Side-chain changes in a minibinder against a Pseudonocardiaceae PH domain-containing protein

The target is a PH domain-containing protein from Pseudonocardiaceae; the sequence used may represent a single domain.

Target sequence: MRPDLEQRLAVIPRRLRARHGDDARRLDLMLAPDERVRAVTAGPLLGQGNALVVVTDRRILGAGPGWTTSVPYGQLSGVVADRRLVLLSTVTIHAAGRVWALRSPRQAADEFVAAVRQAAGLASPV

Starting minibinder, 65 residues: DPKVEVGIAKIIDDVYVGVAFRGIEFVVVVPLSKYDEVKRLVEEALKNPSNESIEKLRRELEALQ

Structure prediction before any mutation:
Amino acid sequence: MRPDLEQRLAVIPRRLRARHGDDARRLDLMLAPDERVRAVTAGPLLGQGNALVVVTDRRILGAGPGWTTSVPYGQLSGVVADRRLVLLSTVTIHAAGRVWALRSPRQAADEFVAAVRQAAGLASPV
Amino acid sequence: DPKVEVGIAKIIDDVYVGVAFRGIEFVVVVPLSKYDEVKRLVEEALKNPSNESIEKLRRELEALQ
Repeated sequence: MRPDLEQRLAVIPRRLRARHGDDARRLDLMLAPDERVRAVTAGPLLGQGNALVVVTDRRILGAGPGWTTSVPYGQLSGVVADRRLVLLSTVTIHAAGRVWALRSPRQAADEFVAAVRQAAGLASPV
Repeated sequence: DPKVEVGIAKIIDDVYVGVAFRGIEFVVVVPLSKYDEVKRLVEEALKNPSNESIEKLRRELEALQ
């Protein structure tokens, strides 16, 4: 597993990291050699079960039971984090006319959203 | 007044526990089968909240992971 993905996985709760070992390996295989991981979070994805979500310098990647997905920043119309409980947040991703909602530890959610906004801005120079 | 904020959520097969007290903040995720033990540990820590009891709570919850 590439070092940048491994390093980012270490910041999520231990049980979530252990659960998503196969998901992380599947996403690692999808990453281009020069693609860099910026943030990771994990948790329940509404209607899809437990998911691992990865932000790269090019796209958002996701994996869960029996599925993977790739959302290039050109398809992204919004990303926000809303506090729901003590230190838990809902990350909402609007892409390609769909809405994805992920429950996440607050710190990982904040870092995820910041990383998406920065990477999406870098992919759309002004 | 010292105030402990605790959130406990059962989600799919897990219990998510968020705790904030003075500069101590953490989230621990444990198996759903441990829900009653989580409630017991939280209730005990909240009887006399202190930095020591909240750090003990964190270690106890982490042991349930």

The site on the target combines a helical segment bearing R15, L16 and R19, strand residues such as P44, L88 and P105, and a loop bearing V86 and L87. It is largely nonpolar, with positive charge from the arginines. All structures and binding effects described here are computed predictions, not measurements. Each round alters the running best, initially the starting design, and changed positions always belong to the binder.

Round 1. The change is D to P at position 13, a loop residue in marginal contact with target R15. Predicted affinity decreases, and the change is dropped. The variant has no reliable modelled placement, but proline may restrict the loop unfavorably.

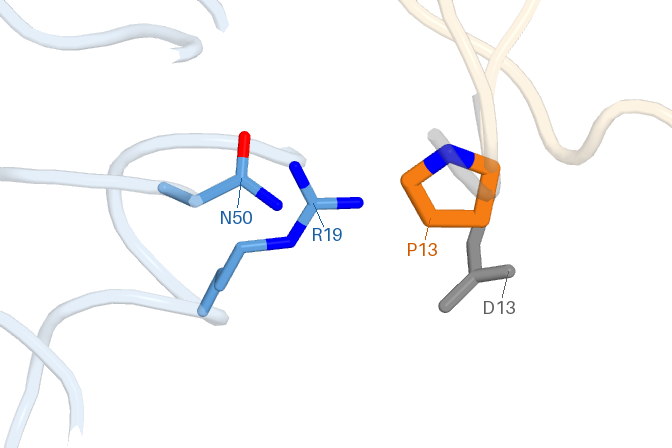
D to P at position 13, with the old side chain in gray, the new one in orange, and target R19 and N50 in blue. Here and below, any dashes link polar atoms that lie close in one sampled model; some don't hold up in repeat predictions, and the text doesn't count them.

Round 2. Y to A at position 16 is paired with V to I at position 30, both in strands. The tyrosine rests against target L16 and L88, while the valine grazes target R15. The pair is inferior by the score and is discarded. No dependable pose emerges; losing the ring plausibly uncovers the two leucines, although neither change is isolated.

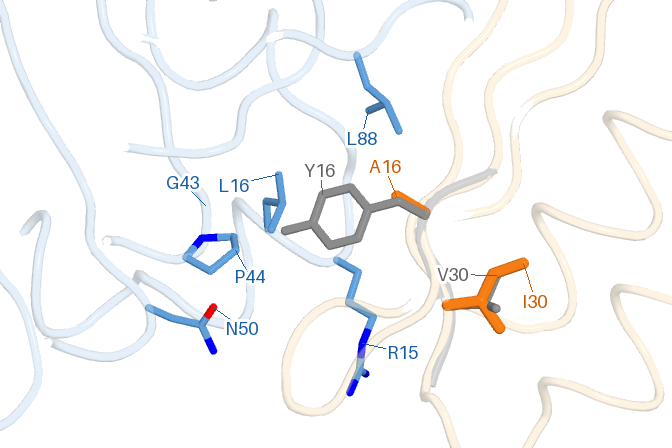
Y to A at position 16 and V to I at position 30, with target R15, L16 and L88.

Round 3. The changes are A to S at loop position 9 and G to V at strand position 18, where the old residues lightly touch target L85 and V86, respectively. Predicted affinity decreases, so neither is kept. The binding geometry is uncertain, leaving added polarity and crowding as possible causes.

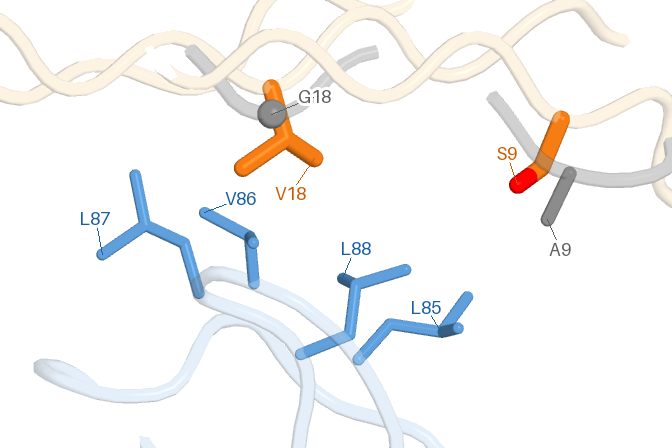
A to S at position 9 and G to V at position 18, with target L85 through L88.

Round 4. A to G at position 9 accompanies D to N at position 13. These loop residues skim target L85 and R15, respectively. The variant is inferior by the score and is set aside. Greater flexibility or the lost negative charge could be responsible, but there is no trustworthy pose to distinguish them.

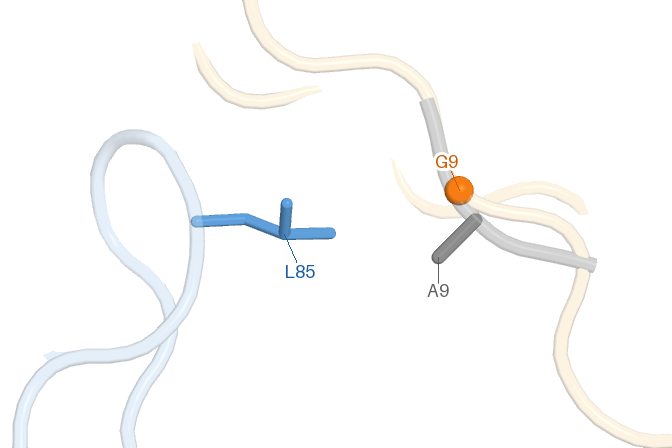
A to G at position 9, with target L85.

Round 5. The single change is V to M at position 29, a strand residue nestled against target P13, R15 and L16. Predicted affinity decreases, and valine stays. The variant cannot be placed with confidence; a long, flexible side chain may fit here less well than compact, strand-favoring valine.

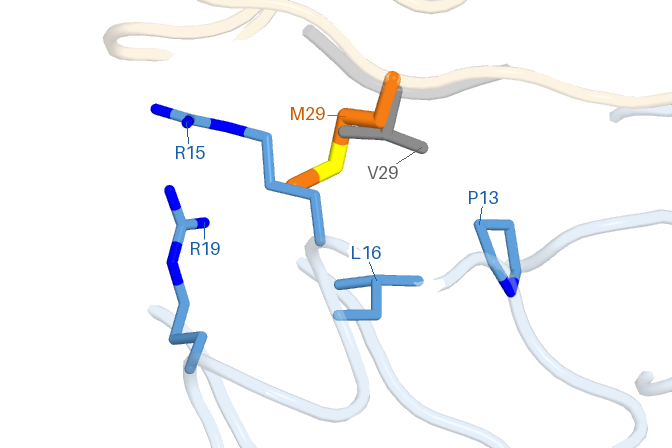
V to M at position 29, with target P13, R15, L16 and R19.

Round 6. V to Y at position 19 alters a strand residue that only brushes target V86 and L87. Predicted affinity is essentially unchanged, and the running best stands. Tyrosine makes the same faint contacts, suggesting that its extra bulk does not engage the target.

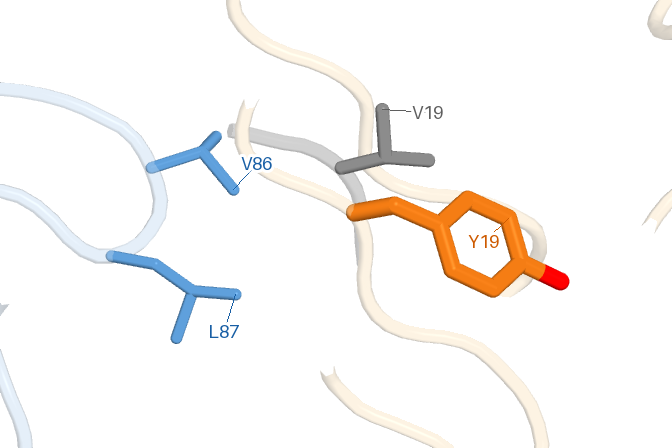
V to Y at position 19, with target V86 and L87.

Round 7. F to G at position 26 comes with V to K at position 27, both in the third strand. The phenylalanine hardly reaches target L87, whereas the valine lies against target L87 and P105. The result is inferior by the score and is not retained. Its pose is unresolved: glycine may destabilize the strand, or lysine may bring charge onto a nonpolar patch.

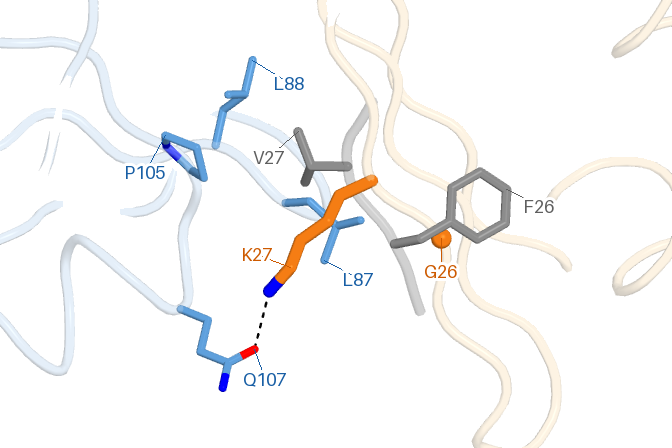
F to G at position 26 and V to K at position 27, with target L87, L88 and P105.

Round 8. V to W at position 29 replaces the valine that meets target P13, R15 and L16. Predicted affinity decreases, so the change is dropped. No reliable contacts can be assigned, but together with the methionine result this suggests limited room.

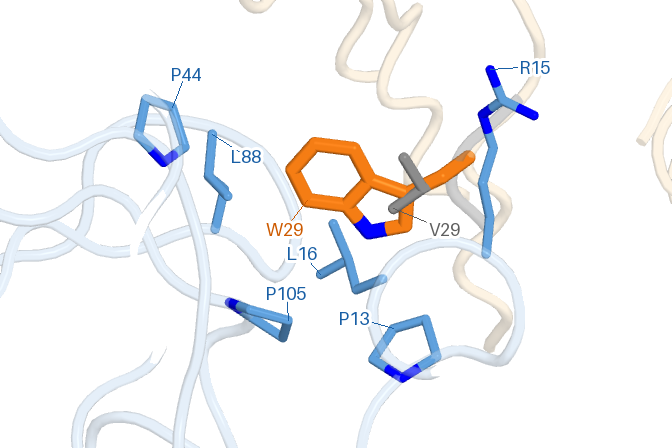
V to W at position 29, with target P13, R15 and L16.

Round 9. V to I at position 19 is combined with A to G at position 20 in the second strand. Both old residues graze target V86, and the valine also grazes target L87. The variant is about level by the score and is not adopted. Each new residue only brushes target L87, consistent with a peripheral role.

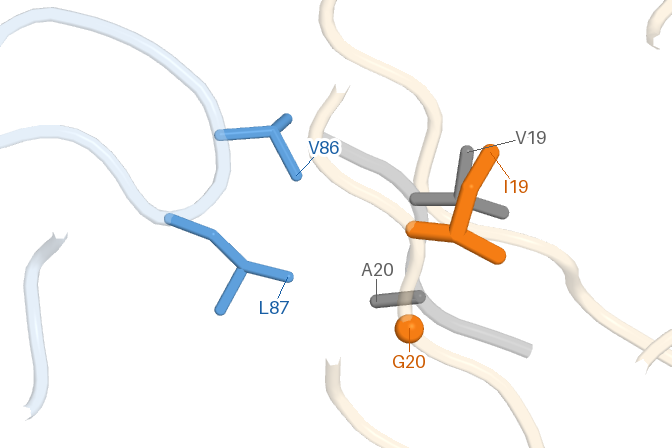
V to I at position 19 and A to G at position 20, with target V86 and L87.

Round 10. The changes are Y to V at position 16 and V to L at position 27. The tyrosine covers target L16 and L88, and the valine meets target L87 and P105. Predicted affinity decreases, and both are discarded. The pose is uncertain, but as both replacements are nonpolar, size or shape probably matters in at least one position.

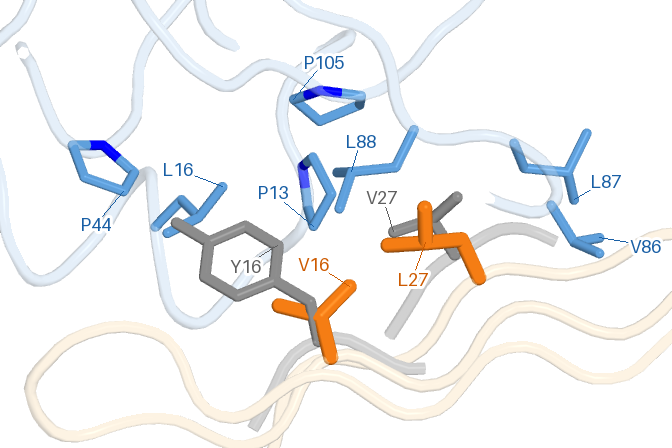
Y to V at position 16 and V to L at position 27, with target L16, L87, L88 and P105.

Round 11. I to L at position 12 joins V to E at position 29. The loop isoleucine sits on target P44 and G49, and the valine on target P13, R15 and L16. The pair is far inferior by the score and is dropped. There is no dependable placement. Burying a carboxylate could be costly even beside an arginine, though this round alone cannot separate the changes.

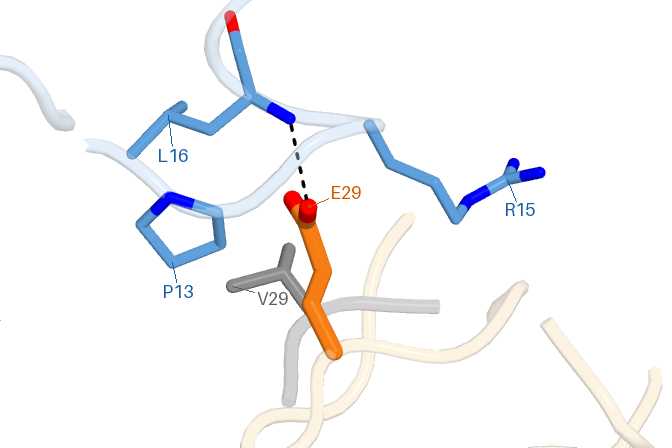
V to E at position 29, with target P13, R15 and L16.

Round 12. Y to M at position 16 is made with V to E at position 30. The tyrosine contacts target L16 and L88; the valine scarcely meets target R15. Predicted affinity decreases sharply, and neither change is kept. With the geometry unresolved, lost aromatic packing and a strand disturbed by charge are both plausible.

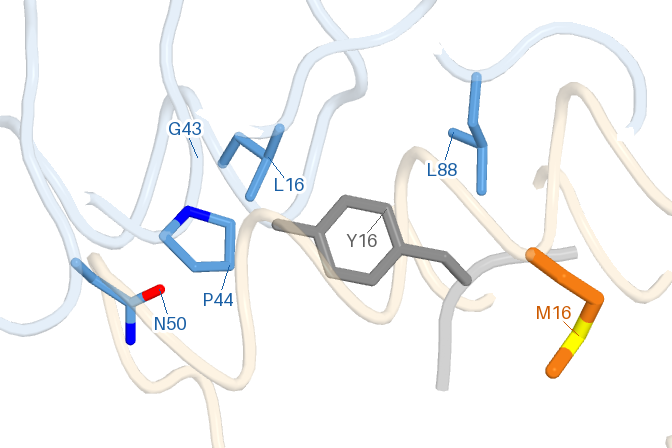
Y to M at position 16, overlaid on the earlier design's pose, with target L16, P44 and L88.

Round 13. D to E at position 14 accompanies V to I at position 29. The aspartate, in the second strand, forms salt bridges with target R15 and R19, while the valine contacts target P13, R15 and L16. By the score the variant is inferior, so the starting design remains the running best. No reliable pose is available, but each change adds a carbon, which either position may struggle to accommodate.

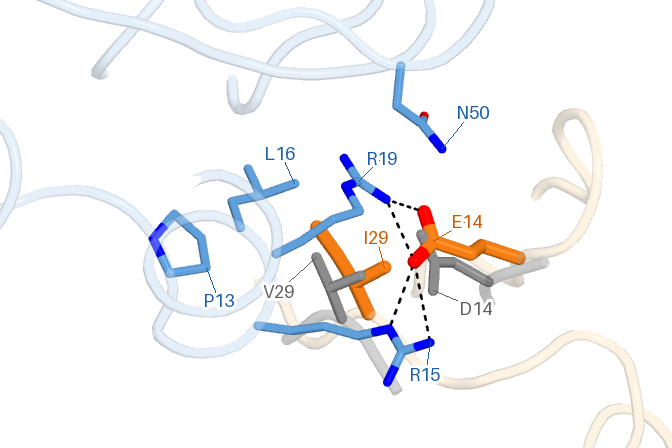
D to E at position 14 and V to I at position 29, with target P13, R15, L16 and R19.

Round 14. I to L at position 12 is made alone, at the loop residue lying on target P44 and G49. Predicted affinity increases, and this variant becomes the running best. Leucine touches the same residues, so the contacts do not explain the gain; its different branching may suit the loop. The loss in round 11 now points to glutamate at position 29.

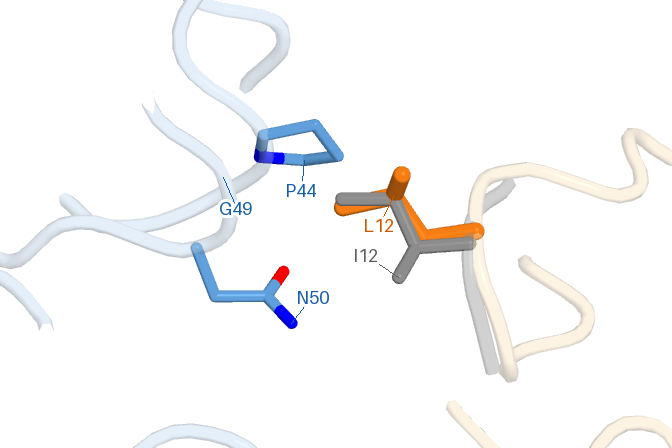
I to L at position 12, with target P44, G49 and N50.

Round 15. I to M at position 11 is paired with Q to E at position 65. In the running best, the loop isoleucine contacts target P44 and R103, and the terminal glutamine leans on target R14. The pair is far superior by the score, and both changes carry forward. Those contacts persist, and binder L12 also reaches target N50. Flexible methionine may let the loop settle, and glutamate may attract the arginine, but their shares are unknown.

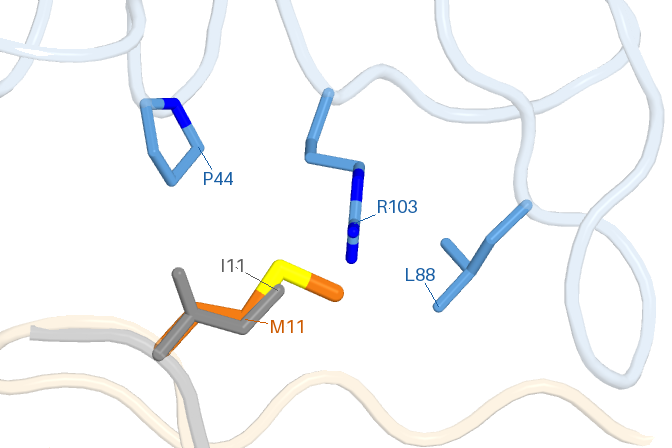
I to M at position 11, with target P44, L88 and R103.

Round 16. The changes are A to P at position 9 and E to R at position 25. The alanine grazes target L85 and L88, and the strand glutamate rests on target L87. Predicted affinity increases, and both enter the running best. Proline now makes fuller contact with target L85, while arginine keeps the contact with target L87. The ring may add packing and stiffen the loop, although arginine could also contribute.

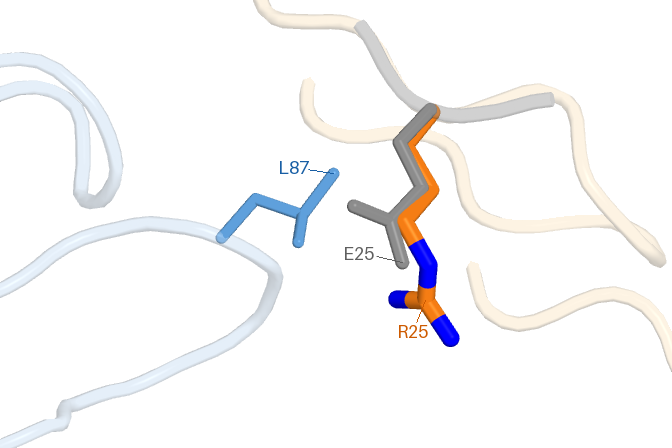
E to R at position 25, with target L87.

Round 17. G to N at position 7 comes with D to L at position 14. The glycine, in the first strand, skims target V86; the aspartate pairs with target R15 and R19. Predicted affinity decreases greatly, and both are discarded. The pose is uncertain. Leucine cannot form salt bridges, a likely cost, but asparagine may also crowd the interface.

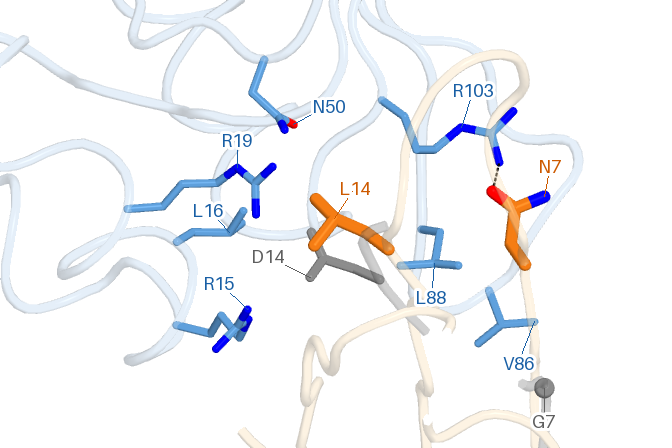
G to N at position 7 and D to L at position 14, with target R15, R19 and V86.

Round 18. A to L at position 20 enlarges a residue in marginal contact with target V86 and L87. The variant is comparable by the score, and alanine stays. Leucine does settle against target L87, so added contact need not raise predicted affinity.

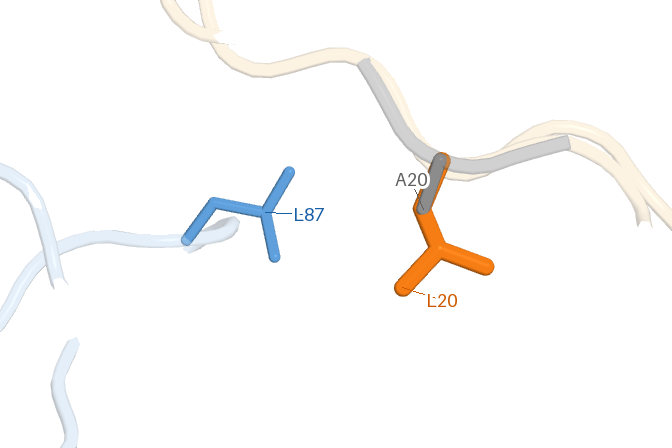
A to L at position 20, with target L87.

Round 19. V to W at position 29 is combined with V to D at position 30. The first valine lies against target P13, R15 and L16, and the second brushes target R15. The variant is far inferior by the score and is dropped. It lacks a reliable placement. Tryptophan probably crowds the site, as inferred in round 8, and aspartate may weaken the strand.

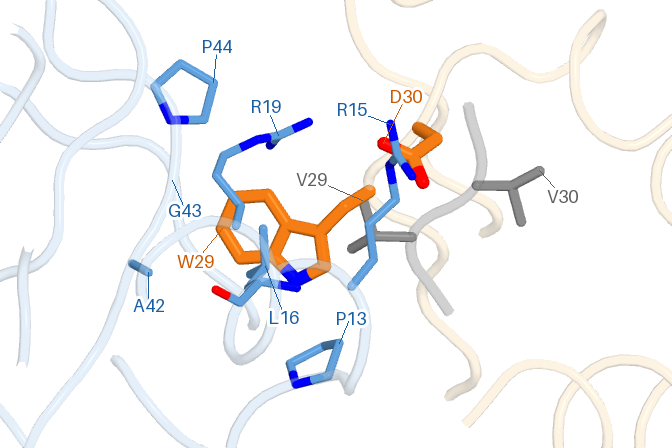
V to W at position 29 and V to D at position 30, overlaid on the earlier design's pose, with target P13, R15 and L16.

The overall best is the design from round 16, which is far superior to the start by the score and has a confidently predicted interface. It carries A to P at position 9, I to M at position 11, I to L at position 12, E to R at position 25 and Q to E at position 65.

Final sequence: DPKVEVGIPKMLDDVYVGVAFRGIRFVVVVPLSKYDEVKRLVEEALKNPSNESIEKLRRELEALE

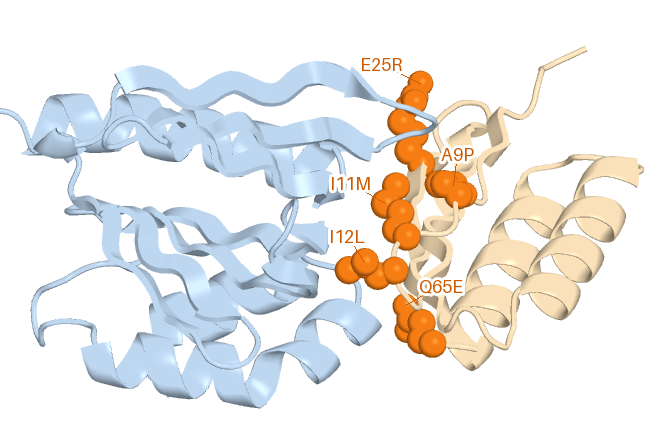
The final complex, with the target in pale blue, the binder in pale orange and side chains that differ from the start as orange spheres.

Against this target, the predictions favor a closely fitted nonpolar strand surface: aromatic Y16 on target L16 and L88, compact V27 on target L87, L88 and P105, and compact V29 on target P13, R15 and L16. In the binder's loop they favor L12 on target P44, G49 and N50, the only gain isolated to one change. Flexible M11 on target P44, L88 and R103, rigid P9 on target L85, and strand residue R25 on target L87 have support only as parts of paired changes.

The favored design also places acids beside target arginines: in the final model, binder D14 forms salt bridges with target R15 and R19, and binder E65 with target R14, to which binder E62 adds a backbone hydrogen bond. The predictions disfavor larger or charged residues at position 29 and proline at position 13. On the less direct evidence of paired changes, they also disfavor replacing binder D14, Y16 or V27, or putting an acid at position 30. Extra bulk at positions 19 and 20 brings no predicted benefit.